The surface this binder covers on a carboxylesterase from Pseudomonadota combines an exposed strand edge with neighbouring loops rich in nonpolar side chains. The binder is a helical miniprotein of 63 residues.

Target sequence: MSELLPSVLVETNNEPDAAVIWLHGLGSDGHDFESLVPALSLSPELSVRFVFPHAPQRPVTVNGGMVMRAWYDIYEMTLDRKVDMANIDESCEQVEALIQDQIEKGIAPNRIVLAGFSQGGVIAYQSALRTPHALAGVMALSTYLVGGDKVPEASDCKNGLTPILIHHGSQDPVVVPVLATQARDLLQSKGFAVSYQSYDMPHAVCPEQVKDISDWLNARLA

Starting binder: MFIYNLPDTIAYIKSKLSPDLKKEFTKILEKFKKENKGKTMTNKEAMEKFMKAVKPLLEKQKQ

This is the structural model for those sequences.
């Protein structure tokens, strides 16, 4: 059995019956998006547990071998991103253990959302494509999709009907916007239920986006 | 919020430097990577350290 990653937990009410597992970007930690929770305008009837796991510490090749919290190593920052797929597989196993832990704590799988920002969004995608659980939704924020033609058809995926939200900054210099629209187009071509919104921002989260995330979460977890 | 990581910041700065300052930048970068290889830090901490290391070079560029 995989050990559970240490996580920051934020509960919006007593006795949660929904969960959001939120994966941070490269070199950050589980505190990065903690302050987002009070900024959301969630319905008062919802009782949501936010789970912000800390990625493992690992050397990051593109950062000169500095050790930081990373879901996977990155070898090249080219458009086609050269990434460590074995690390991605490990991270997906760790996320699956977090999903299973929420289920064991009484959260129905269809009331669990996977969310990720940047590098964490890559893992949110890959976990959603692999998990045996039909989730409430997937949020892919300022991120990209690995796998190309190896991405499964929606009809072969437990999350083939699961809403996938893609948000991206039009001015993002870290993950250029074409990586997000390519992810959208590939997923749509495979039959996935995808929505896409661009915001006038860099590699970031903006106030308008926070409002839209709130609306989306309220809809998914109604 | 953040618009950089270390590799993209390196590429951006290098693209804006004169040829003589590019050589000096490369030496600063090699020293920075050697000094910090294997050290645990956040992306924010790495960026702050790097910007401190290159600040004198960026000031020369303005002259």
């Amino acid at each position: 059995m995989s050990e559970l990653l240490p996580s920051v937990l934020v509960e919006t009410n007593n006795e949660p019956d929904a969960a959001v597992i939120w994966l941070h970007g490269l070199g950050s930690d589980g505190h990065d998006f903690e302050s987002l929770v009070p900024a959301l305008s969630l319905s008062p009837e919802l009782s949501v547990r936010f789970v912000f796991p800390h990625a493992p510490q690992r050397p990051v090749t593109v950062n000169g071998g500095m050790v930081m919290r990373a879901w996977y190593d990155i070898y090249e920052m080219t458009l086609d991103r050269k990434v460590d797929m074995a690390n991605i597989d490990e991270s997906c196993e760790q996320v699956e253990a977090l999903i299973q832990d929420q289920i064991e704590k009484g959260i129905a799988p269809n009331r669990i959302v996977l969310a990720g920002f940047s590098q964490g969004g890559v893992i949110a995608y890959q976990s959603a494509l692999r998990t045996p659980h039909a989730l409430a939704g997937v949020m892919a924020l300022s991120t990209y999709l690995v796998g190309g033609d190896k991405v499964p058809e929606a009809s072969d995926c437990k999350n083939g009907l699961t809403p996938i939200l893609i948000h991206h900054g039009s001015q993002d210099p870290v993950v250029v916007p074409v990586l997000a629209t390519q992810a959208r187009d590939l997923l749509q071509s495979k039959g996935f239920a995808v929505s896409y919104q661009s915001y006038d921002m860099p590699h970031a989260v903006c106030p308008e986006q926070v409002k839209d995330i709130s609306d989306w979460l309220n809809a998914r977890l109604a | 919020m953040f618009i950089y990581n270390l590799p993209d910041t390196i590429a951006y700065i290098k693209s804006k430097l004169s040829p003589d300052l590019k050589k000096e930048f490369t030496k600063i970068l090699e020293k920075f990577k050697k000094e910090n290889k294997g050290k645990t830090m956040t992306n924010k901490e790495a960026m702050e350290k790097f910007m401190k290391a290159v600040k004198p070079l960026l000031e020369k560029q303005k002259q």

All structures and binding outcomes here are predictions, with no measured affinities behind them. Each mutant is made from the template, the best design so far, and compared with it. Substitutions are always in the binder.

## Mutant 1: K33F

Problem: Lys33, in the binder's second helix, rests against target Gly64. What does K33F do?

Solution: Predicted binding is greatly improved, and this becomes the template. Phe33 covers target Asn63, Gly64 and Met66, although binder Met1 loses a contact. A flat, nonpolar ring probably covers this turn better than a flexible, charged chain.

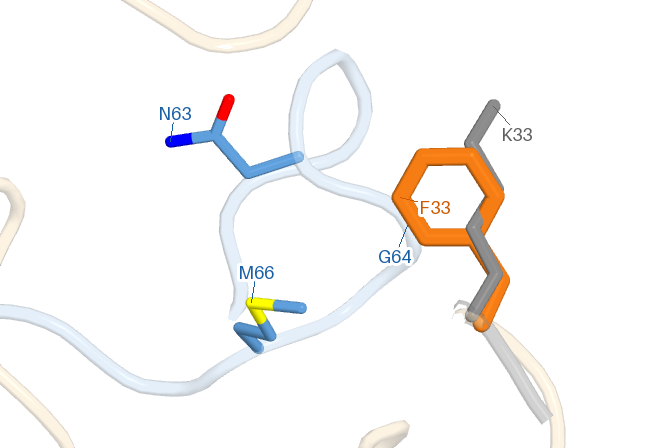
K33F beside target Asn63, Gly64 and Met66, with the old side chain gray, the new one orange and target residues blue. Here and below, any dashes link polar atoms that lie close in one sampled model; a bond that most other predictions lack is treated as absent in the text.

## Mutant 2: T40S

Problem: Thr40, in a binder loop, leans on target Val67. Does removing its methyl group with T40S matter?

Solution: The mutant ranks lower. Ser40 only grazes target Gln57 and Val67, so the methyl may help with packing or loop shape.

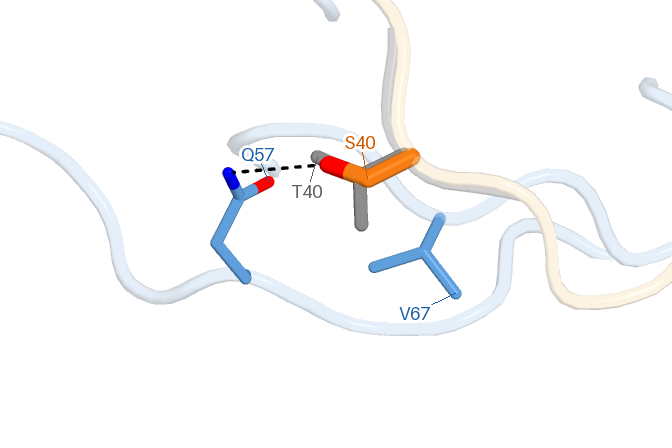
T40S near target Gln57 and Val67.

## Mutant 3: T40L

Problem: What if T40L offers target Val67 a larger nonpolar neighbour than threonine?

Solution: Predicted binding is sharply reduced, even though Leu40 meets target Gln57 and Val67. Serine and leucine both lack threonine's beta branch, which may keep the backbone extended.

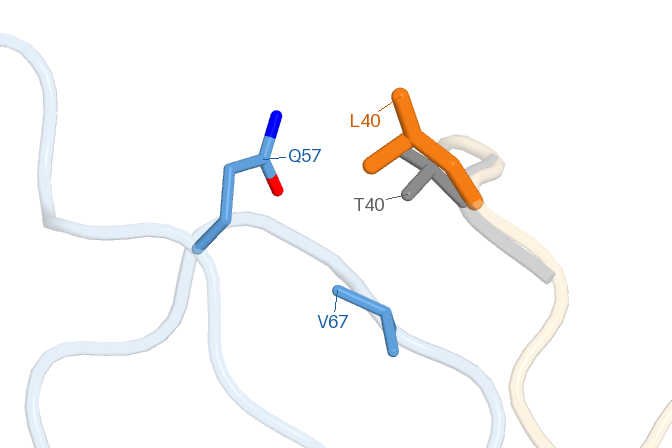
T40L near target Gln57 and Val67.

## Mutant 4: N43D

Problem: Asn43, in the binder's third helix, touches target Gly27 and shares a backbone hydrogen bond with it. How does N43D, similar in shape but charged, fare?

Solution: It ranks far lower. The Gly27 contacts persist, while binder Leu6 leaves target Met66. Partly burying a charge may be the cost.

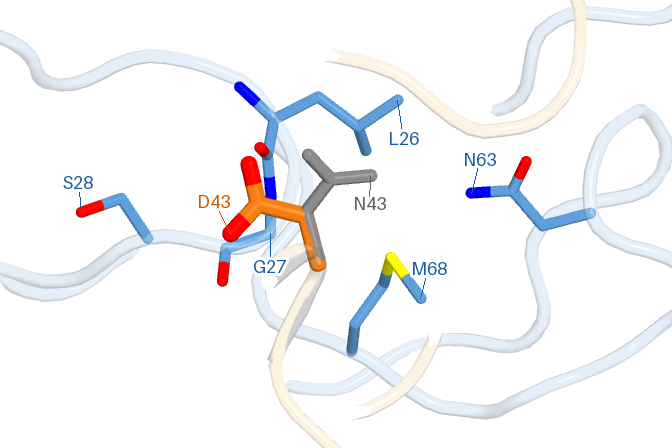
N43D among target Leu26, Gly27 and Ser28.

## Mutant 5: L6V, D8G, K39R

Problem: In the binder's first helix, Leu6 contacts target Asn63 and Met66, and Asp8 skims target Met77, Pro173 and Val174. Binder Lys39 bonds to target Val67, backbone to backbone. What follows from L6V, D8G and K39R together?

Solution: Predicted binding is much reduced. Arg39 keeps the bond, but Val6 loses Met66 and hardly reaches Asn63. Lost packing or a helix loosened by glycine could outweigh contacts gained elsewhere.

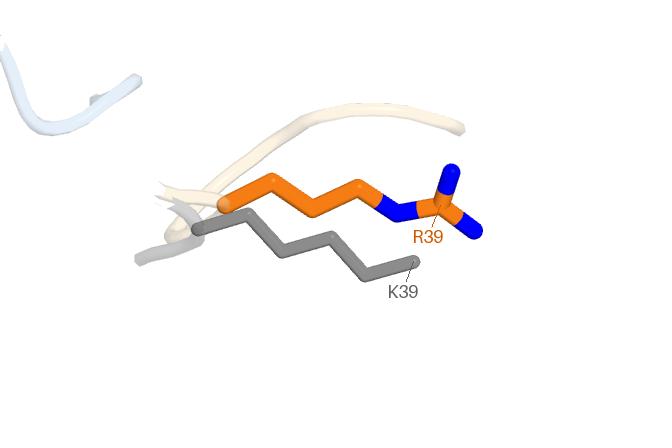
K39R, with no target residue near enough to draw.

## Mutant 6: N5Y

Problem: Binder loop residue Asn5 only brushes target Met77 and Val174. What happens with N5Y?

Solution: The mutant ranks higher and takes over as template. Tyr5 lies against target Leu26, Val174 and His203, and binder Asp8 settles onto Val174. The ring seems to fill space that asparagine leaves open.

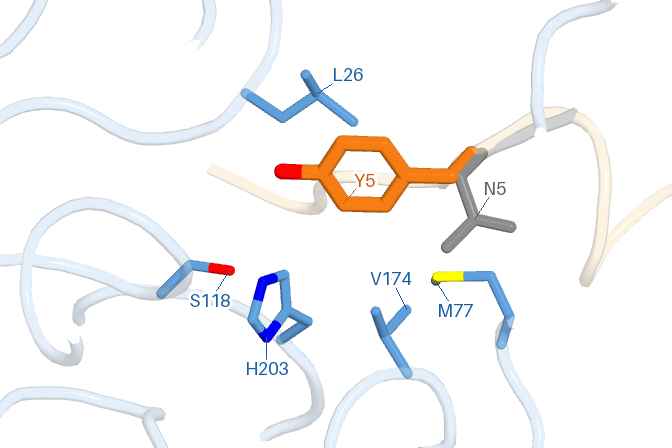
N5Y among target Leu26, Val174 and His203.

## Mutant 7: F33Y, G38P, T40Y

Problem: Binder Phe33 covers target Asn63, Gly64 and Met66, while the binder's Gly38 bonds to the backbone of target Gly65 and its Thr40 touches target Val67. What do F33Y, G38P and T40Y bring?

Solution: The mutant ranks far lower, with no reliable placement on the target. Proline restricts the backbone and lacks an amide hydrogen, making it a suspect, though the substitutions cannot be separated.

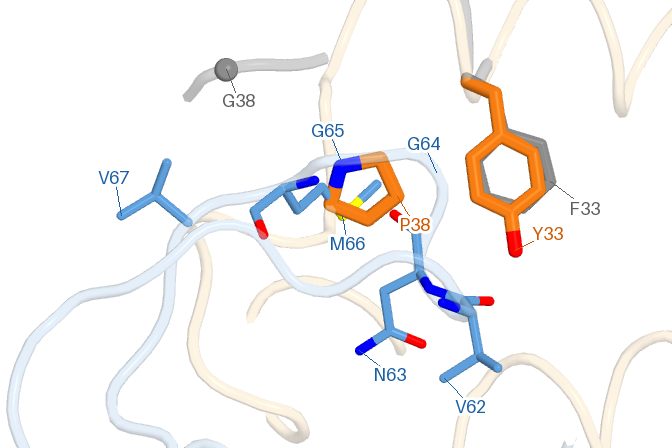
F33Y and G38P, overlaid on the template's pose, near target Gly64, Gly65 and Met66.

## Mutant 8: P7I, F33Y, K37Y

Problem: Pro7, in the binder's first helix, meets target Val62 and Met77. Binder Phe33 covers the turn at target Gly64, which binder Lys37 scarcely reaches. Where do P7I, F33Y and K37Y leave the design?

Solution: Predicted binding is strongly reduced. Ile7 loses target Val62 and Tyr33 loses target Asn63. These losses may outweigh Tyr37's packing on target Gly65 and new hydrogen bonds elsewhere.

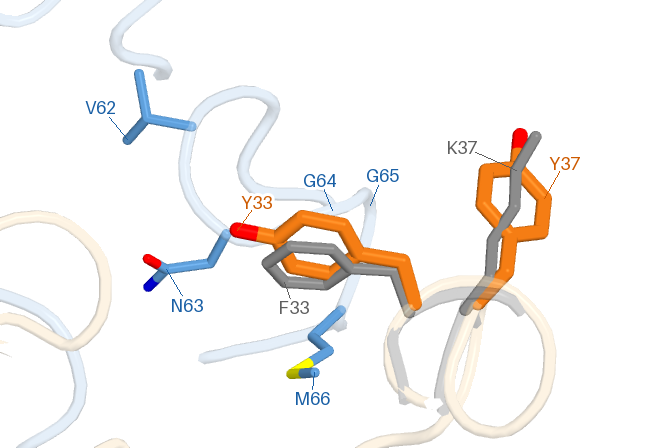
F33Y and K37Y near target Asn63, Gly64, Gly65 and Met66.

## Mutant 9: N43V

Problem: Binder Asn43 sits on target Gly27. How does a nonpolar substitution, N43V, compare?

Solution: It ranks much lower. Val43 retains the Gly27 contacts and binder Tyr5 gains some, but binder Ile3 loses target Phe117 and His203. Valine may shift how the binder sits.

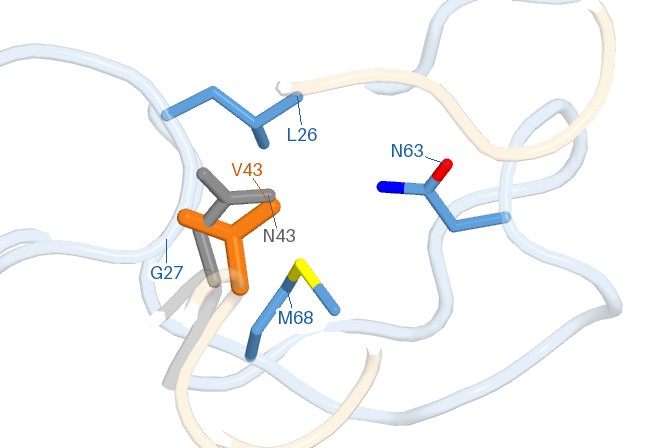
N43V among target Leu26, Gly27, Asn63 and Met68.

## Mutant 10: N43K

Problem: And if N43K replaces the asparagine beside target Gly27 with a long, positive side chain?

Solution: Predicted binding is heavily reduced, and no dependable pose emerges. Considering aspartate and valine too, the site appears to prefer a compact, neutral, polar residue.

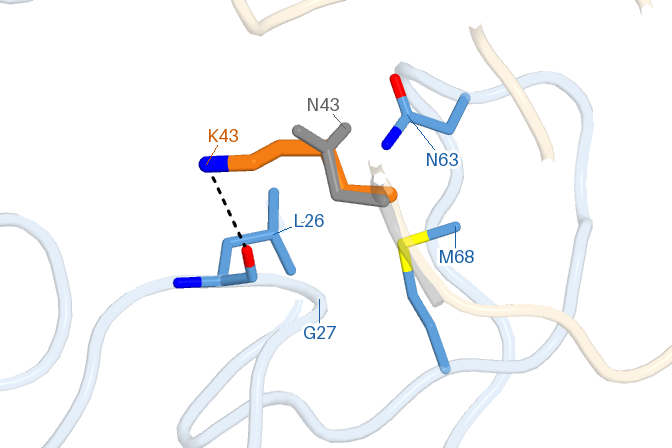
N43K among target Leu26, Gly27, Asn63 and Met68.

## Mutant 11: F2G, D8N, M41I

Problem: Binder Phe2 touches target Pro202, and binder Asp8 touches target Val174. Met41, in a binder loop, rests on target Met66 and bonds to the backbone of target Val67. What comes of F2G, D8N and M41I?

Solution: Predicted binding is improved, and all three enter the template. Ile41 keeps methionine's contacts and adds target Met68, Asn8 stays on Val174, and Gly2 makes little contact. Binder Thr40 no longer packs against Val67. The added packing or the removed charge may help, but neither is tested alone.

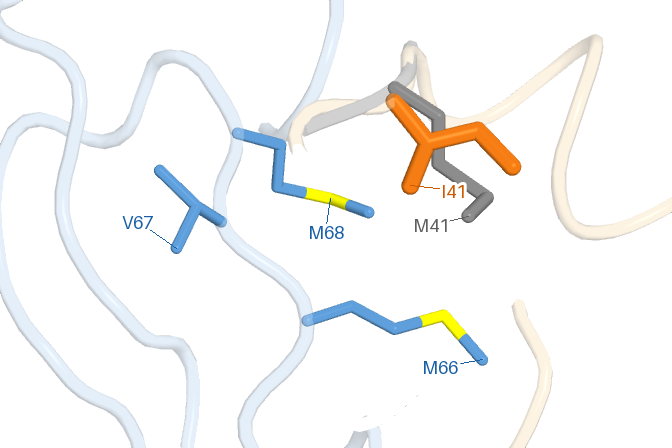
M41I beside target Met66, Val67 and Met68.

## Mutant 12: I3N, F33L, G38W

Problem: Binder loop residue Ile3 contacts target Phe117 and His203, with a backbone bond to the latter. Binder Phe33 and Gly38 hold the turn around target Gly64 and Gly65. How do I3N, F33L and G38W rank?

Solution: Far lower, and the binder cannot be placed with confidence. Lost nonpolar contact or a loop strained by tryptophan could be responsible.

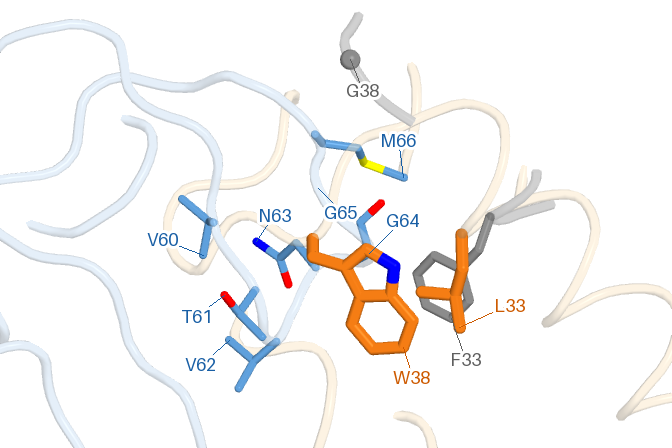
G38W and F33L, overlaid on the template's pose, near target Asn63, Gly64, Gly65 and Met66.

## Mutant 13: K39M

Problem: Binder loop residue Lys39 shares a backbone hydrogen bond with target Val67. What is the effect of K39M?

Solution: Predicted binding is essentially unchanged, and the template keeps lysine. Met39 makes the same bond, suggesting that the backbone does the work here.

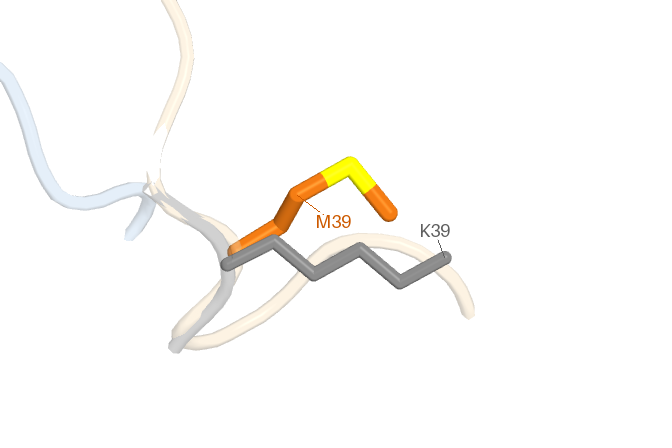
K39M, with no target residue close enough to show.

## Mutant 14: Y5F

Problem: Binder Tyr5 lies against target Leu26, Val174 and His203. What happens when Y5F removes its hydroxyl?

Solution: The mutant ranks about level, so tyrosine stays. Phe5 has the same partners, which points to the ring as the useful part.

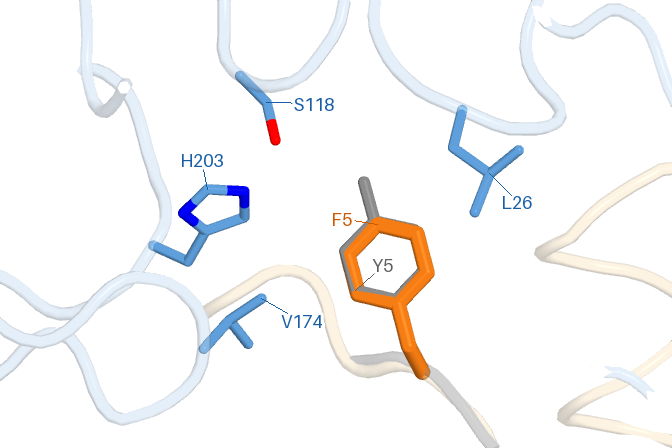
Y5F among target Leu26, Ser118, Val174 and His203.

## Mutant 15: I41F

Problem: Binder Ile41 touches target Met66 and Met68 and bonds to target Val67. How does the bulkier I41F do?

Solution: Predicted binding is about the same, and isoleucine remains. Phe41 keeps Met66 and the bond but loses Met68. Binder Leu6 and Phe33 leave target Met66 as binder Ala46 reaches it, so gains and losses may cancel.

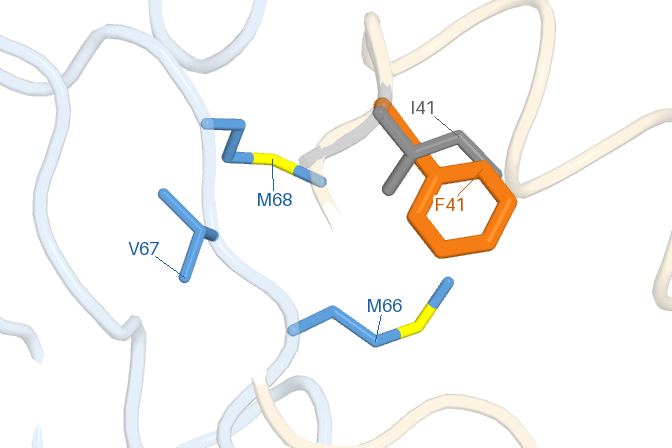
I41F beside target Met66, Val67 and Met68.

## Mutant 16: L6R, N8A, F33M

Problem: Binder Leu6 and Phe33 both contact target Asn63 and Met66, and binder Asn8 touches target Val174. What results from L6R, N8A and F33M?

Solution: The mutant ranks far lower. Arg6 joins Ala8 at Val174, Met33 retains only target Gly64, and binder Ile3 and Tyr5 lose some of their partners. Disturbing the nonpolar cluster around Met66 probably rearranges the interface.

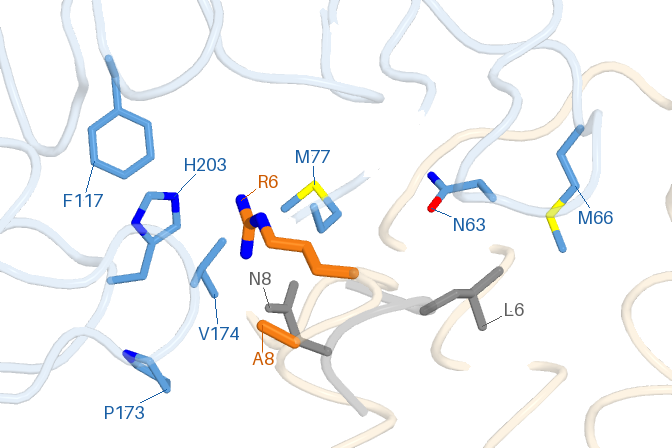
L6R and N8A near target Asn63, Met66, Pro173 and Val174.

## What the target wants

The best design is mutant 11, which carries F2G, N5Y, D8N, K33F and M41I. It ranks far higher than the start, with a confidently predicted interface.

Final binder: MGIYYLPNTIAYIKSKLSPDLKKEFTKILEKFFKENKGKTITNKEAMEKFMKAVKPLLEKQKQ

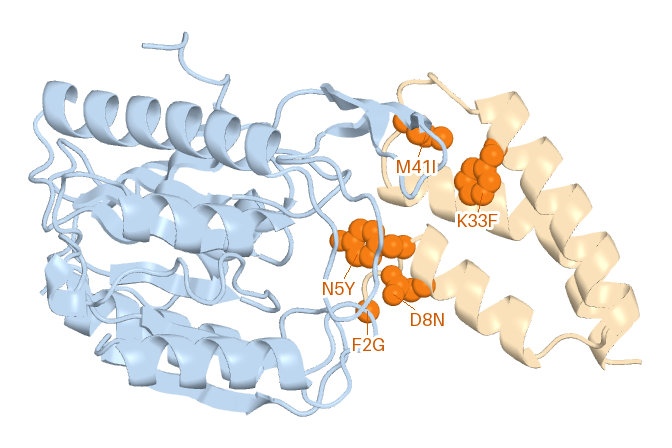
The final complex, with the target pale blue, the binder pale orange and side chains that differ from the start as orange spheres.

The predictions favor nonpolar cover around target Met66, supplied by binder Leu6, Phe32, Phe33 and either isoleucine or phenylalanine at 41. They also favor an aromatic ring at binder position 5, against target Leu26, Val174 and His203, flanked by binder Ile3 and Pro7.

Backbone hydrogen bonds from binder positions 38, 39 and 41 hold the target's strand edge. Position 39 accepts lysine or methionine, whereas threonine at 40 and asparagine at 43 rank above every replacement tried. The predictions argue against charge or valine at 43. They also caution against replacing binder Ile3, Leu6, Pro7 or Gly38, although that evidence comes only from combined substitutions.